The starting design is a nanobody that takes up no reliably defined position when modelled against its target, mouse alpha-tocopherol transfer protein-like (Ttpal). All structures described here, and every gain, loss or lack of change, are computed rather than measured.

Target sequence: MSEESDSLRTSPSVASLSENELPLPPPDPPGYVCSLTEDLVTKAREELQEKPEWRLRDVQALRDMVRKEYPYLSTSLDDAFLLRFLRARKFDYDRALQLLVNYHGCRRSWPEVFSNLRPSALKDVLNSGFLTVLPHTDPRGCHVLCIRPDRWIPSNYPITENIRAVYLTLEKLIQSEETQVNGIVILADYKGVSLSKASHFGPFIAKKVIGILQDGFPIRIKAVHIVNEPRIFKGIFAIIKPFLKEKIANRFFLHGSDLNSLHTNLPRNILPKEYGGTAGELDTASWNAVLLASEEDFVKEFCQPMPACDNLLGQPLLPEGLISDAQCDDSMRAMKSQLYSCY

Starting nanobody: QVQLQESGGGLVQPGGSLRLSCAASGFTFSSYEMSWVRQAPGEGREWVSSISSSGSTIYYADSVKGRFTIARDNVKNTLYLLMDSLKSDDTAVYYCARGYDESDYYGMDVWGQGTQVTVSS

Modelled complex:
Amino acid sequence: MSEESDSLRTSPSVASLSENELPLPPPDPPGYVCSLTEDLVTKAREELQEKPEWRLRDVQALRDMVRKEYPYLSTSLDDAFLLRFLRARKFDYDRALQLLVNYHGCRRSWPEVFSNLRPSALKDVLNSGFLTVLPHTDPRGCHVLCIRPDRWIPSNYPITENIRAVYLTLEKLIQSEETQVNGIVILADYKGVSLSKASHFGPFIAKKVIGILQDGFPIRIKAVHIVNEPRIFKGIFAIIKPFLKEKIANRFFLHGSDLNSLHTNLPRNILPKEYGGTAGELDTASWNAVLLASEEDFVKEFCQPMPACDNLLGQPLLPEGLISDAQCDDSMRAMKSQLYSCY
Amino acid sequence: QVQLQESGGGLVQPGGSLRLSCAASGFTFSSYEMSWVRQAPGEGREWVSSISSSGSTIYYADSVKGRFTIARDNVKNTLYLLMDSLKSDDTAVYYCARGYDESDYYGMDVWGQGTQVTVSS
Repeated sequence: MSEESDSLRTSPSVASLSENELPLPPPDPPGYVCSLTEDLVTKAREELQEKPEWRLRDVQALRDMVRKEYPYLSTSLDDAFLLRFLRARKFDYDRALQLLVNYHGCRRSWPEVFSNLRPSALKDVLNSGFLTVLPHTDPRGCHVLCIRPDRWIPSNYPITENIRAVYLTLEKLIQSEETQVNGIVILADYKGVSLSKASHFGPFIAKKVIGILQDGFPIRIKAVHIVNEPRIFKGIFAIIKPFLKEKIANRFFLHGSDLNSLHTNLPRNILPKEYGGTAGELDTASWNAVLLASEEDFVKEFCQPMPACDNLLGQPLLPEGLISDAQCDDSMRAMKSQLYSCY
Repeated sequence: QVQLQESGGGLVQPGGSLRLSCAASGFTFSSYEMSWVRQAPGEGREWVSSISSSGSTIYYADSVKGRFTIARDNVKNTLYLLMDSLKSDDTAVYYCARGYDESDYYGMDVWGQGTQVTVSS
């Protein structure tokens, strides 16, 4: 594993040197190198319709569709990047293309969340303990994203900082091929959440956040487990439910204070003591350290100016708010027509 | 009507073996991920093992890995758990559960009645 990674890596030489002062570059590194174990290859075949013998053909097909249908879209066309979108849509080319376009459109249309998205910009959220990733995966290899709204004090920072921390975490998680195949699980602890605090996540913000998670981000959310929800949670859930796809609404599991119910899918040996587990106390510092260690990668990828000529129509590629996959199909045809008729 | 019925539990000495069975009816068994979950007296439920609809992907809890074997027979609509090298802390009611693996979400929506396994010298 590490030996192959080292042999495949290339790095640019010292950044301050002129091109004339540098030796000739080494040969191009090999293209995509799959890091999935044999078990994960089997899971990807069974669950995602990912066939290793056809994987690069499928990536090339998506690349060709992007070049043909969205020639002005500023996006990476690297094999590893495009593969995320194919996996998130079970190798359905049309749905993967829609997701890719939405991914970029969402980032352009919500700069309050996506501008300057880097770990050091989010230290208030990270230090509050609002969000973490548990150190152990669930039995199916899913990382568990733990969200604790009680840790958020609205006078310390606005709700958009919590949203930024979620997407920062999701961007880090989808770099892992294991996570692309397995997906994630969300554990949301609503202990102590008042109606006043919950009202900050009103219909407008809920529509944007949920729509991006469903239709604008290449990650598979396998379940959302809600624990310690107050009596008012029915009202909170009623606000967000209209924005959920029916299939995703069925992934919400409300456990109340019944931790036995939670443990049917999140075993005690991966949960901290706070949730009836045996994996020690909840640790938020380790995930914060993982994010902070990635600071330079985030700055390079997400904190650069937007290309001026992307799509030539400017912002946004998508209508106000996000649309379901079905509605997105109709909107995508309209956007394709607009893009190609621009000139 | 969707049903799961476990059998094969009993009393066994430490180091012994048992084979649990779960008969499924009322649904297309071969389309669903299946799991074993156990609950010791006075404790929460503990996931034990899962098997994909085709049987090609298998997961075990660390506490049972190497000792337990999950299998399914999609012709007979039966789920199995072969338990070897049993320990006293394996004492529990063992439940068979149906997952949602044929869709894009996880969860367990159908449960059996459970079968008691007791490991005692």

Residues are numbered sequentially along each chain, not by an antibody scheme.

Round 1 puts aspartate in place of Ser103 and serine in place of Asp104 in the binder's CDR3 loop, giving a better predicted binder that becomes the running best. A defined pose emerges, with Asp103 forming a salt bridge to target Lys90 and Ser104 grazing target Lys222. Moving the acid along by one position may suit this basic patch, although neither substitution is tested alone.

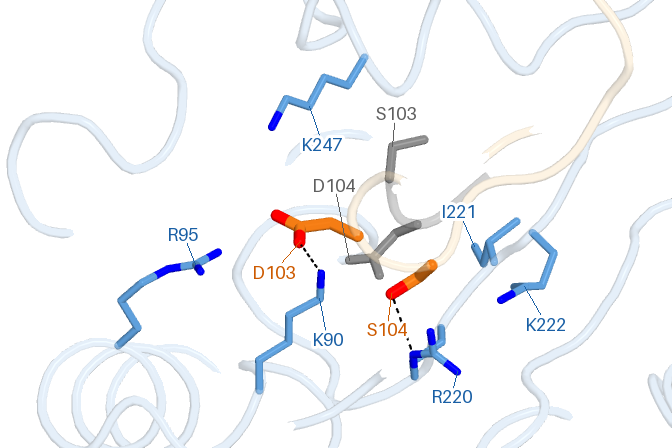
Aspartate at 103 and serine at 104 with target Lys90, Lys222 and Lys247, the old binder overlaid on the new pose (old side chains gray, new ones orange, target residues blue). These views use one predicted model apiece and draw its polar contacts as dashes; the description keeps to bonds found in a majority of the models.

Round 2 places glutamine at both Tyr105 and Tyr106 in CDR3, and the modelled interaction gets weaker. Tyr105 only skims target Lys222, but Tyr106 rests against target Arg140, Val185, Lys222, Ala223 and Asn265. With the glutamines, the binder has no dependable placement. A flexible amide probably cannot replace the broad face of a ring, though the two losses cannot be separated.

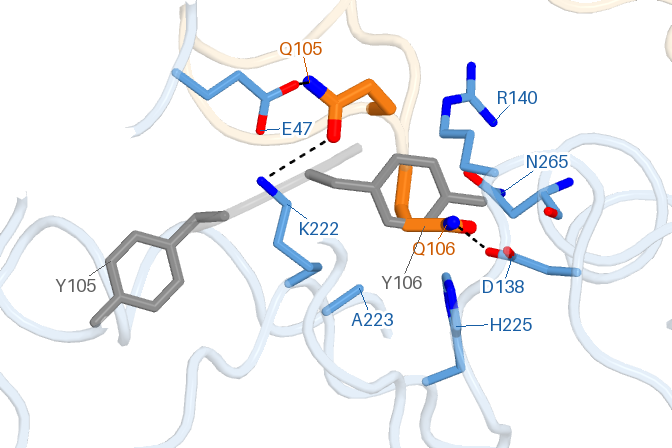
Glutamine in place of Tyr105 and Tyr106, with target Arg140, Lys222, Ala223 and Asn265.

In round 3, CDR3 takes leucine in place of Tyr100, glutamate in place of Asp103 and aspartate in place of Ser104. Predicted binding is about the same, so the running best stands. Leu100 lies against target Phe253, whereas the tyrosine only brushed target Arg251. Glu103 adds a salt bridge to target Lys247, and Asp104 pairs with target Arg220, Lys222 and Arg251. Repulsion between Asp104 and nearby target Glu47 may offset these gains.

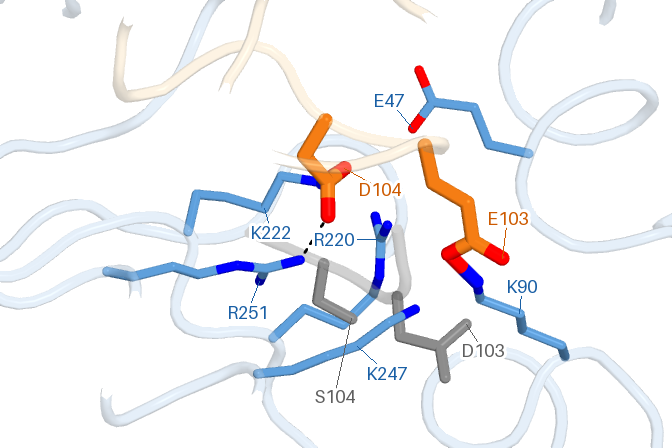
Glutamate at 103 and aspartate at 104, with target Glu47, Lys90, Arg220, Lys222, Lys247 and Arg251.

Round 4 tries glutamate in place of binder Asp103 and phenylalanine in place of Tyr106. The modelled interaction is essentially unchanged, and neither is kept. Glu103 reaches beyond target Lys90 to Arg220, Lys222, Lys247 and Arg251, but also approaches the like charge of target Glu47. The ring at 106 trades target Val185, Lys222 and Ala223 for Asp138 and Pro139. Extra salt bridges again bring no net benefit.

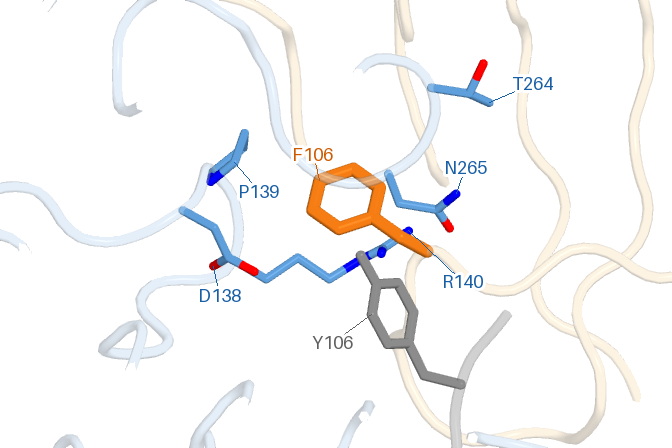
Phenylalanine in place of Tyr106, with target Asp138, Pro139, Arg140 and Asn265.

In round 5, serine in place of binder Glu102 and glutamate in place of Asp103 are together predicted to stabilize the complex, and both carry forward. Position 102 gives up its salt bridge to target Lys247. Glu103 now pairs with target Lys90, Lys247 and Arg251 and makes a backbone hydrogen bond to target Lys222, while binder Gly107 gains one to target Asn265. One long acidic side chain may serve this patch better than two adjacent acids.

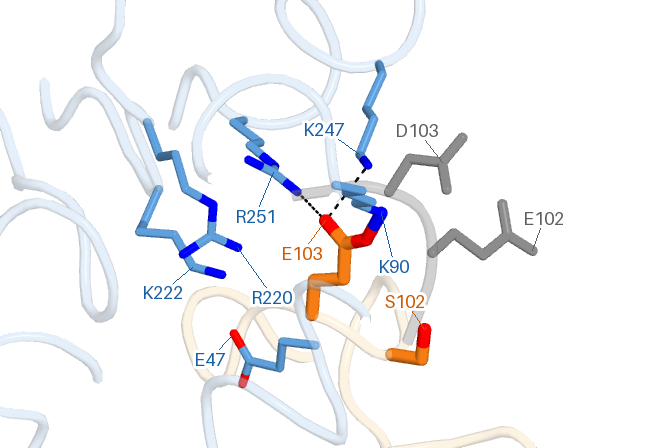
Serine at 102 and glutamate at 103, with target Lys90, Lys222, Lys247 and Arg251.

Round 6, with phenylalanine in place of Met108 in CDR3, yields an equivalent predicted binder and leaves the running best as it is. Either side chain leans on target Thr264, so the ring appears to add little. Binder Ser104 loses its hydrogen bond to the backbone of target Lys222 at no evident cost.

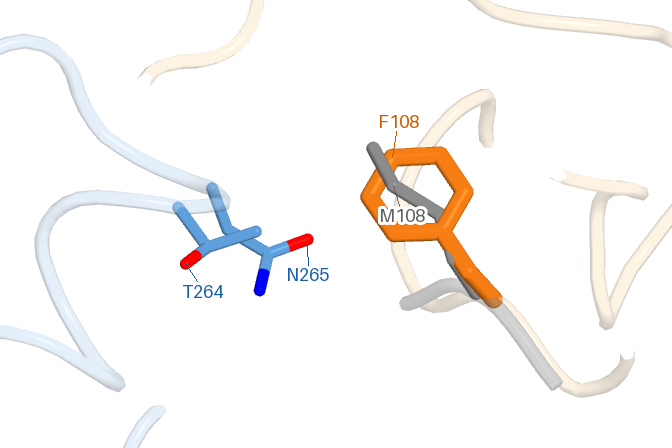
Phenylalanine in place of Met108, with target Thr264 and Asn265.

In round 7, glycine in place of binder Ser104 is predicted to destabilize the complex and is dropped. The serine's hydrogen bond to the target Lys222 backbone gives way to a faint contact with target Arg140, although binder Glu103 gains a salt bridge to target Arg220. Since round 6 loses the same hydrogen bond without penalty, added loop flexibility may contribute.

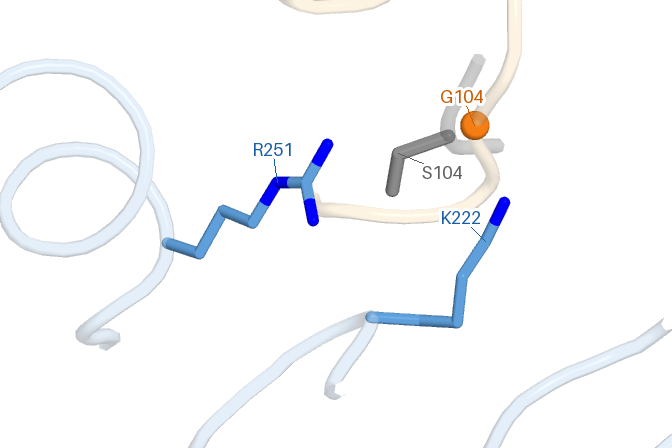
Glycine in place of Ser104, with target Lys222 and Arg251.

Round 8 puts glutamate in place of binder Ser102 and leucine in place of Met108, producing a poorer predicted binder. Unlike the unengaged serine, Glu102 forms salt bridges with target Arg220 and Lys222, but it sits near target Glu47. Binder Asp101 and Glu103 both lose their pairing with target Arg251, and Leu108 makes only glancing contact with target Thr264 and Asn265. Crowded acids, looser packing or both could be responsible.

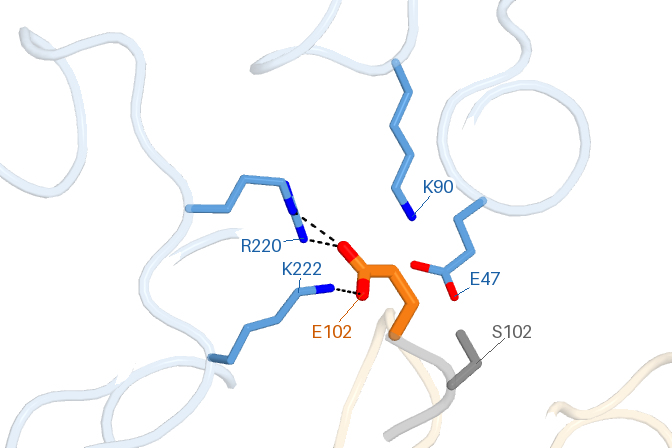
Glutamate in place of Ser102, with target Glu47, Lys90, Arg220 and Lys222.

With lysine in place of Arg98 at the base of CDR3, round 9 leaves predicted binding much as it was, and the round 5 design stands. Neither residue steadily contacts the target. Binder Ser53 and Ser54 gain hydrogen bonds to target Glu46 while CDR3 loses links to target Lys222 and Arg251, possibly an even exchange.

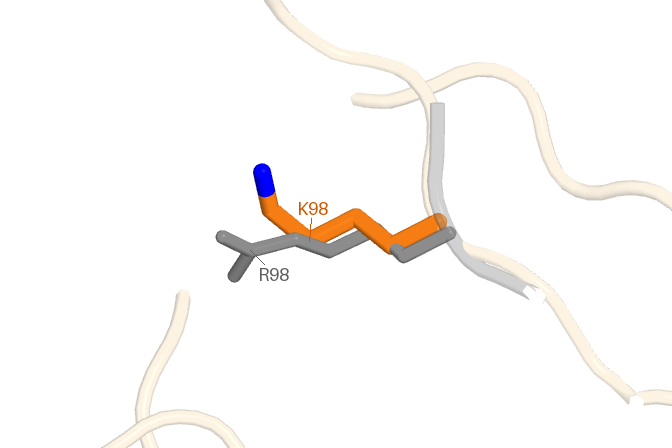
Lysine in place of Arg98, with no target residue close enough to show.

Round 10 combines valine in place of Ser50 and tryptophan in place of Ser53, both in CDR2, with tyrosine in place of Met108. The modelled interaction gets much stronger, and this becomes the running best. Tyr108 keeps the packing against target Thr264 and adds hydrogen bonds to that residue's backbone and to target Arg140. Binder Arg45 also gains a backbone hydrogen bond to Thr264. Val50 loses the serine's hydrogen bond to target Arg140, and Trp53, like its predecessor, just grazes target Glu46. Tyrosine's hydroxyl, which phenylalanine lacks, is a plausible contributor, but the gain belongs to the three substitutions jointly.

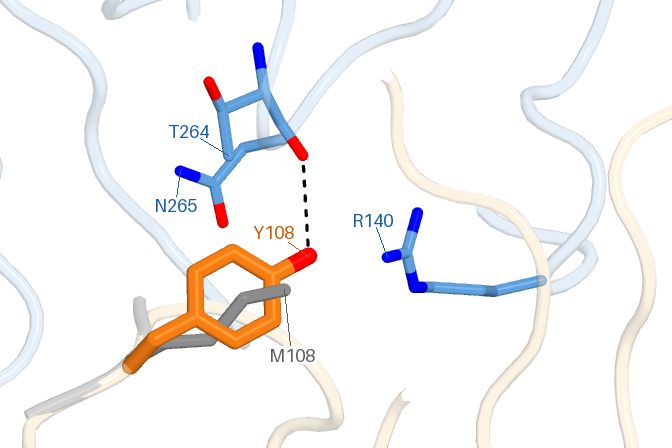
Tyrosine in place of Met108, with target Arg140, Thr264 and Asn265.

In round 11, tyrosine in place of Val110 in CDR3 makes a far poorer predicted binder and is not kept. Neither side chain has a lasting target contact. Some contacts appear elsewhere, but framework Arg45 loses its hold on target Thr264, and framework Trp47 leaves target Arg140, suggesting an indirect effect.

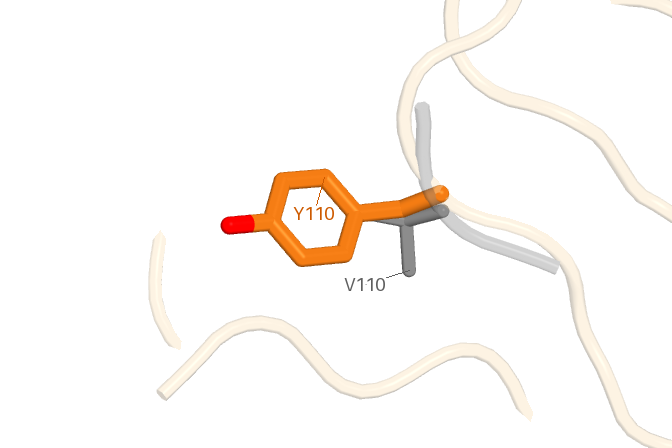
Tyrosine in place of Val110, with no target residue near enough to draw.

Round 12 tries tryptophan in place of binder Ser104, which is predicted to destabilize the complex greatly. The serine fits against target Lys222 and Arg251, whereas the tryptophan lies on target Glu246 and Lys247. The pose shifts, and the same Arg45 and Trp47 contacts are lost. The indole is probably too bulky for the original site.

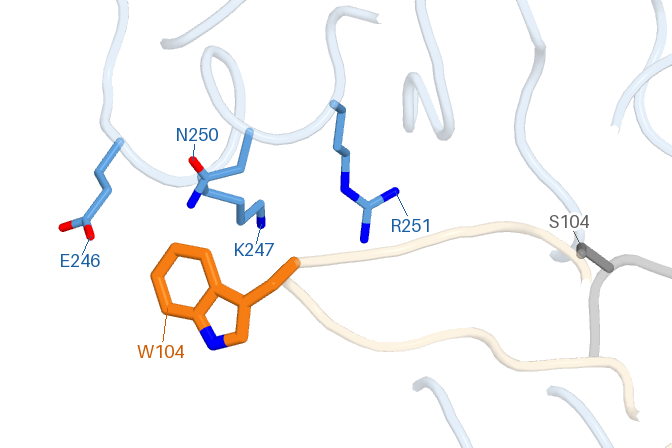
Tryptophan in place of Ser104, with target Glu246, Lys247, Asn250 and Arg251.

Round 13 puts alanine in place of Glu33 in CDR1, valine in place of framework Ala61 and tyrosine in place of Val110. The result is a better predicted binder and the new running best. Val61 reaches target Pro267, a nonpolar contact that alanine did not sustain, while positions 33 and 110 still lack steady contacts. Binder Arg45 and Trp47 gain backbone-to-backbone hydrogen bonds with target Thr264 as Tyr108 loses its bond there. Binder Glu103 gives up its salt bridges to target Lys90 and Lys247 and rests against target Glu47. The contacts do not explain why Tyr110, so costly alone, is tolerated here.

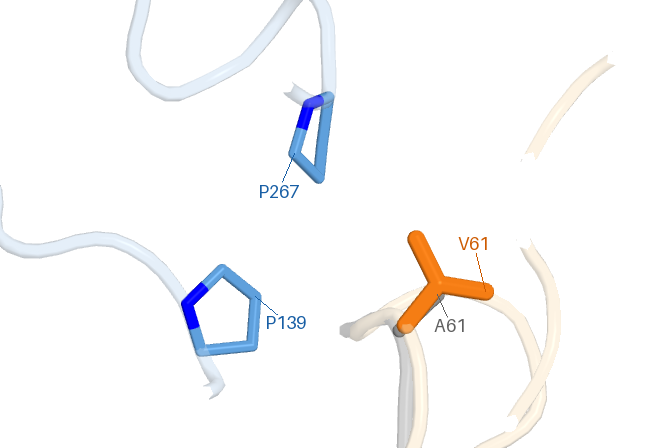
Valine in place of Ala61, with target Pro139 and Pro267.

In round 14, with aspartate in place of Tyr59 in CDR2, the modelled interaction gets much weaker. The tyrosine hydrogen-bonds to target Lys43 and lies against target Arg140; with aspartate, no clear pose remains. Although both partners are basic, a short acid apparently cannot replace the ring's reach and surface.

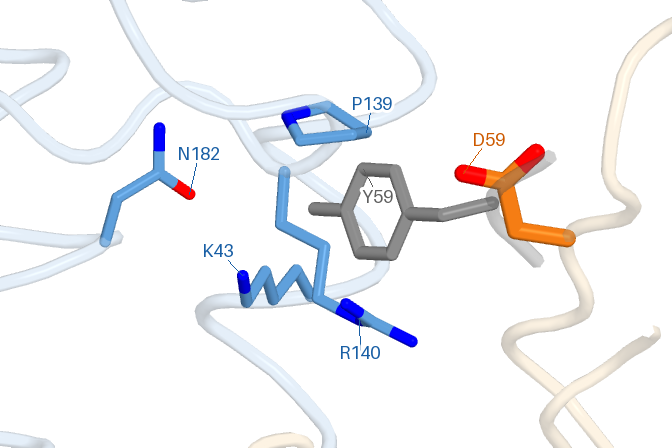
Aspartate in place of Tyr59, with target Lys43, Pro139, Arg140 and Asn182.

The best design overall comes from round 13 and is a far better predicted binder than the start, with a confidently modelled interface. It carries Ala33, Val50, Trp53, Val61, Ser102, Glu103, Ser104, Tyr108 and Tyr110.

Final nanobody: QVQLQESGGGLVQPGGSLRLSCAASGFTFSSYAMSWVRQAPGEGREWVSVISWSGSTIYYVDSVKGRFTIARDNVKNTLYLLMDSLKSDDTAVYYCARGYDSESYYGYDYWGQGTQVTVSS

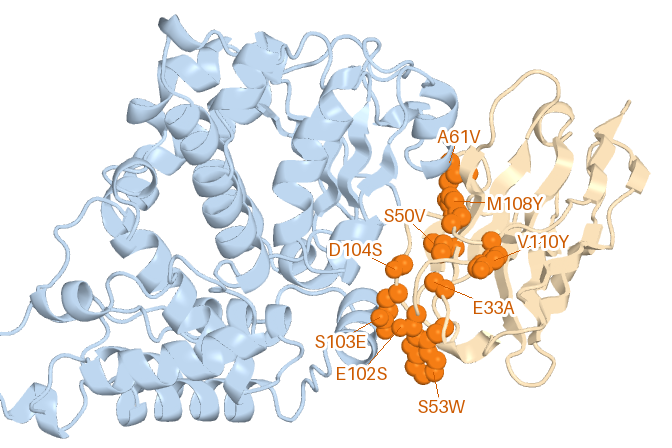
The final complex, with the target pale blue, the binder pale orange and side chains that differ from the start as orange spheres.

For this target, the predictions favor aromatic side chains around target Arg140: binder Trp47, Tyr59, Tyr105 and Tyr106, the last also hydrogen-bonding to target Asp138. They favor a second anchor at target Thr264, held by the backbones of binder Arg45 and Trp47 and the rings of Tyr108 and Trp111. At the edges, nonpolar binder Val61 meets target Pro267, and binder Ser54 and Ser56 hydrogen-bond to target Glu46. Near the target's basic patch, they favor glutamate at binder position 103 flanked by serines, though its salt bridges do not persist. Further acids near target Glu47 bring no predicted gain. The predictions disfavor glycine or tryptophan at 104, aspartate at 59, paired glutamines at 105 and 106, and substitutions that loosen the framework's hold on Thr264.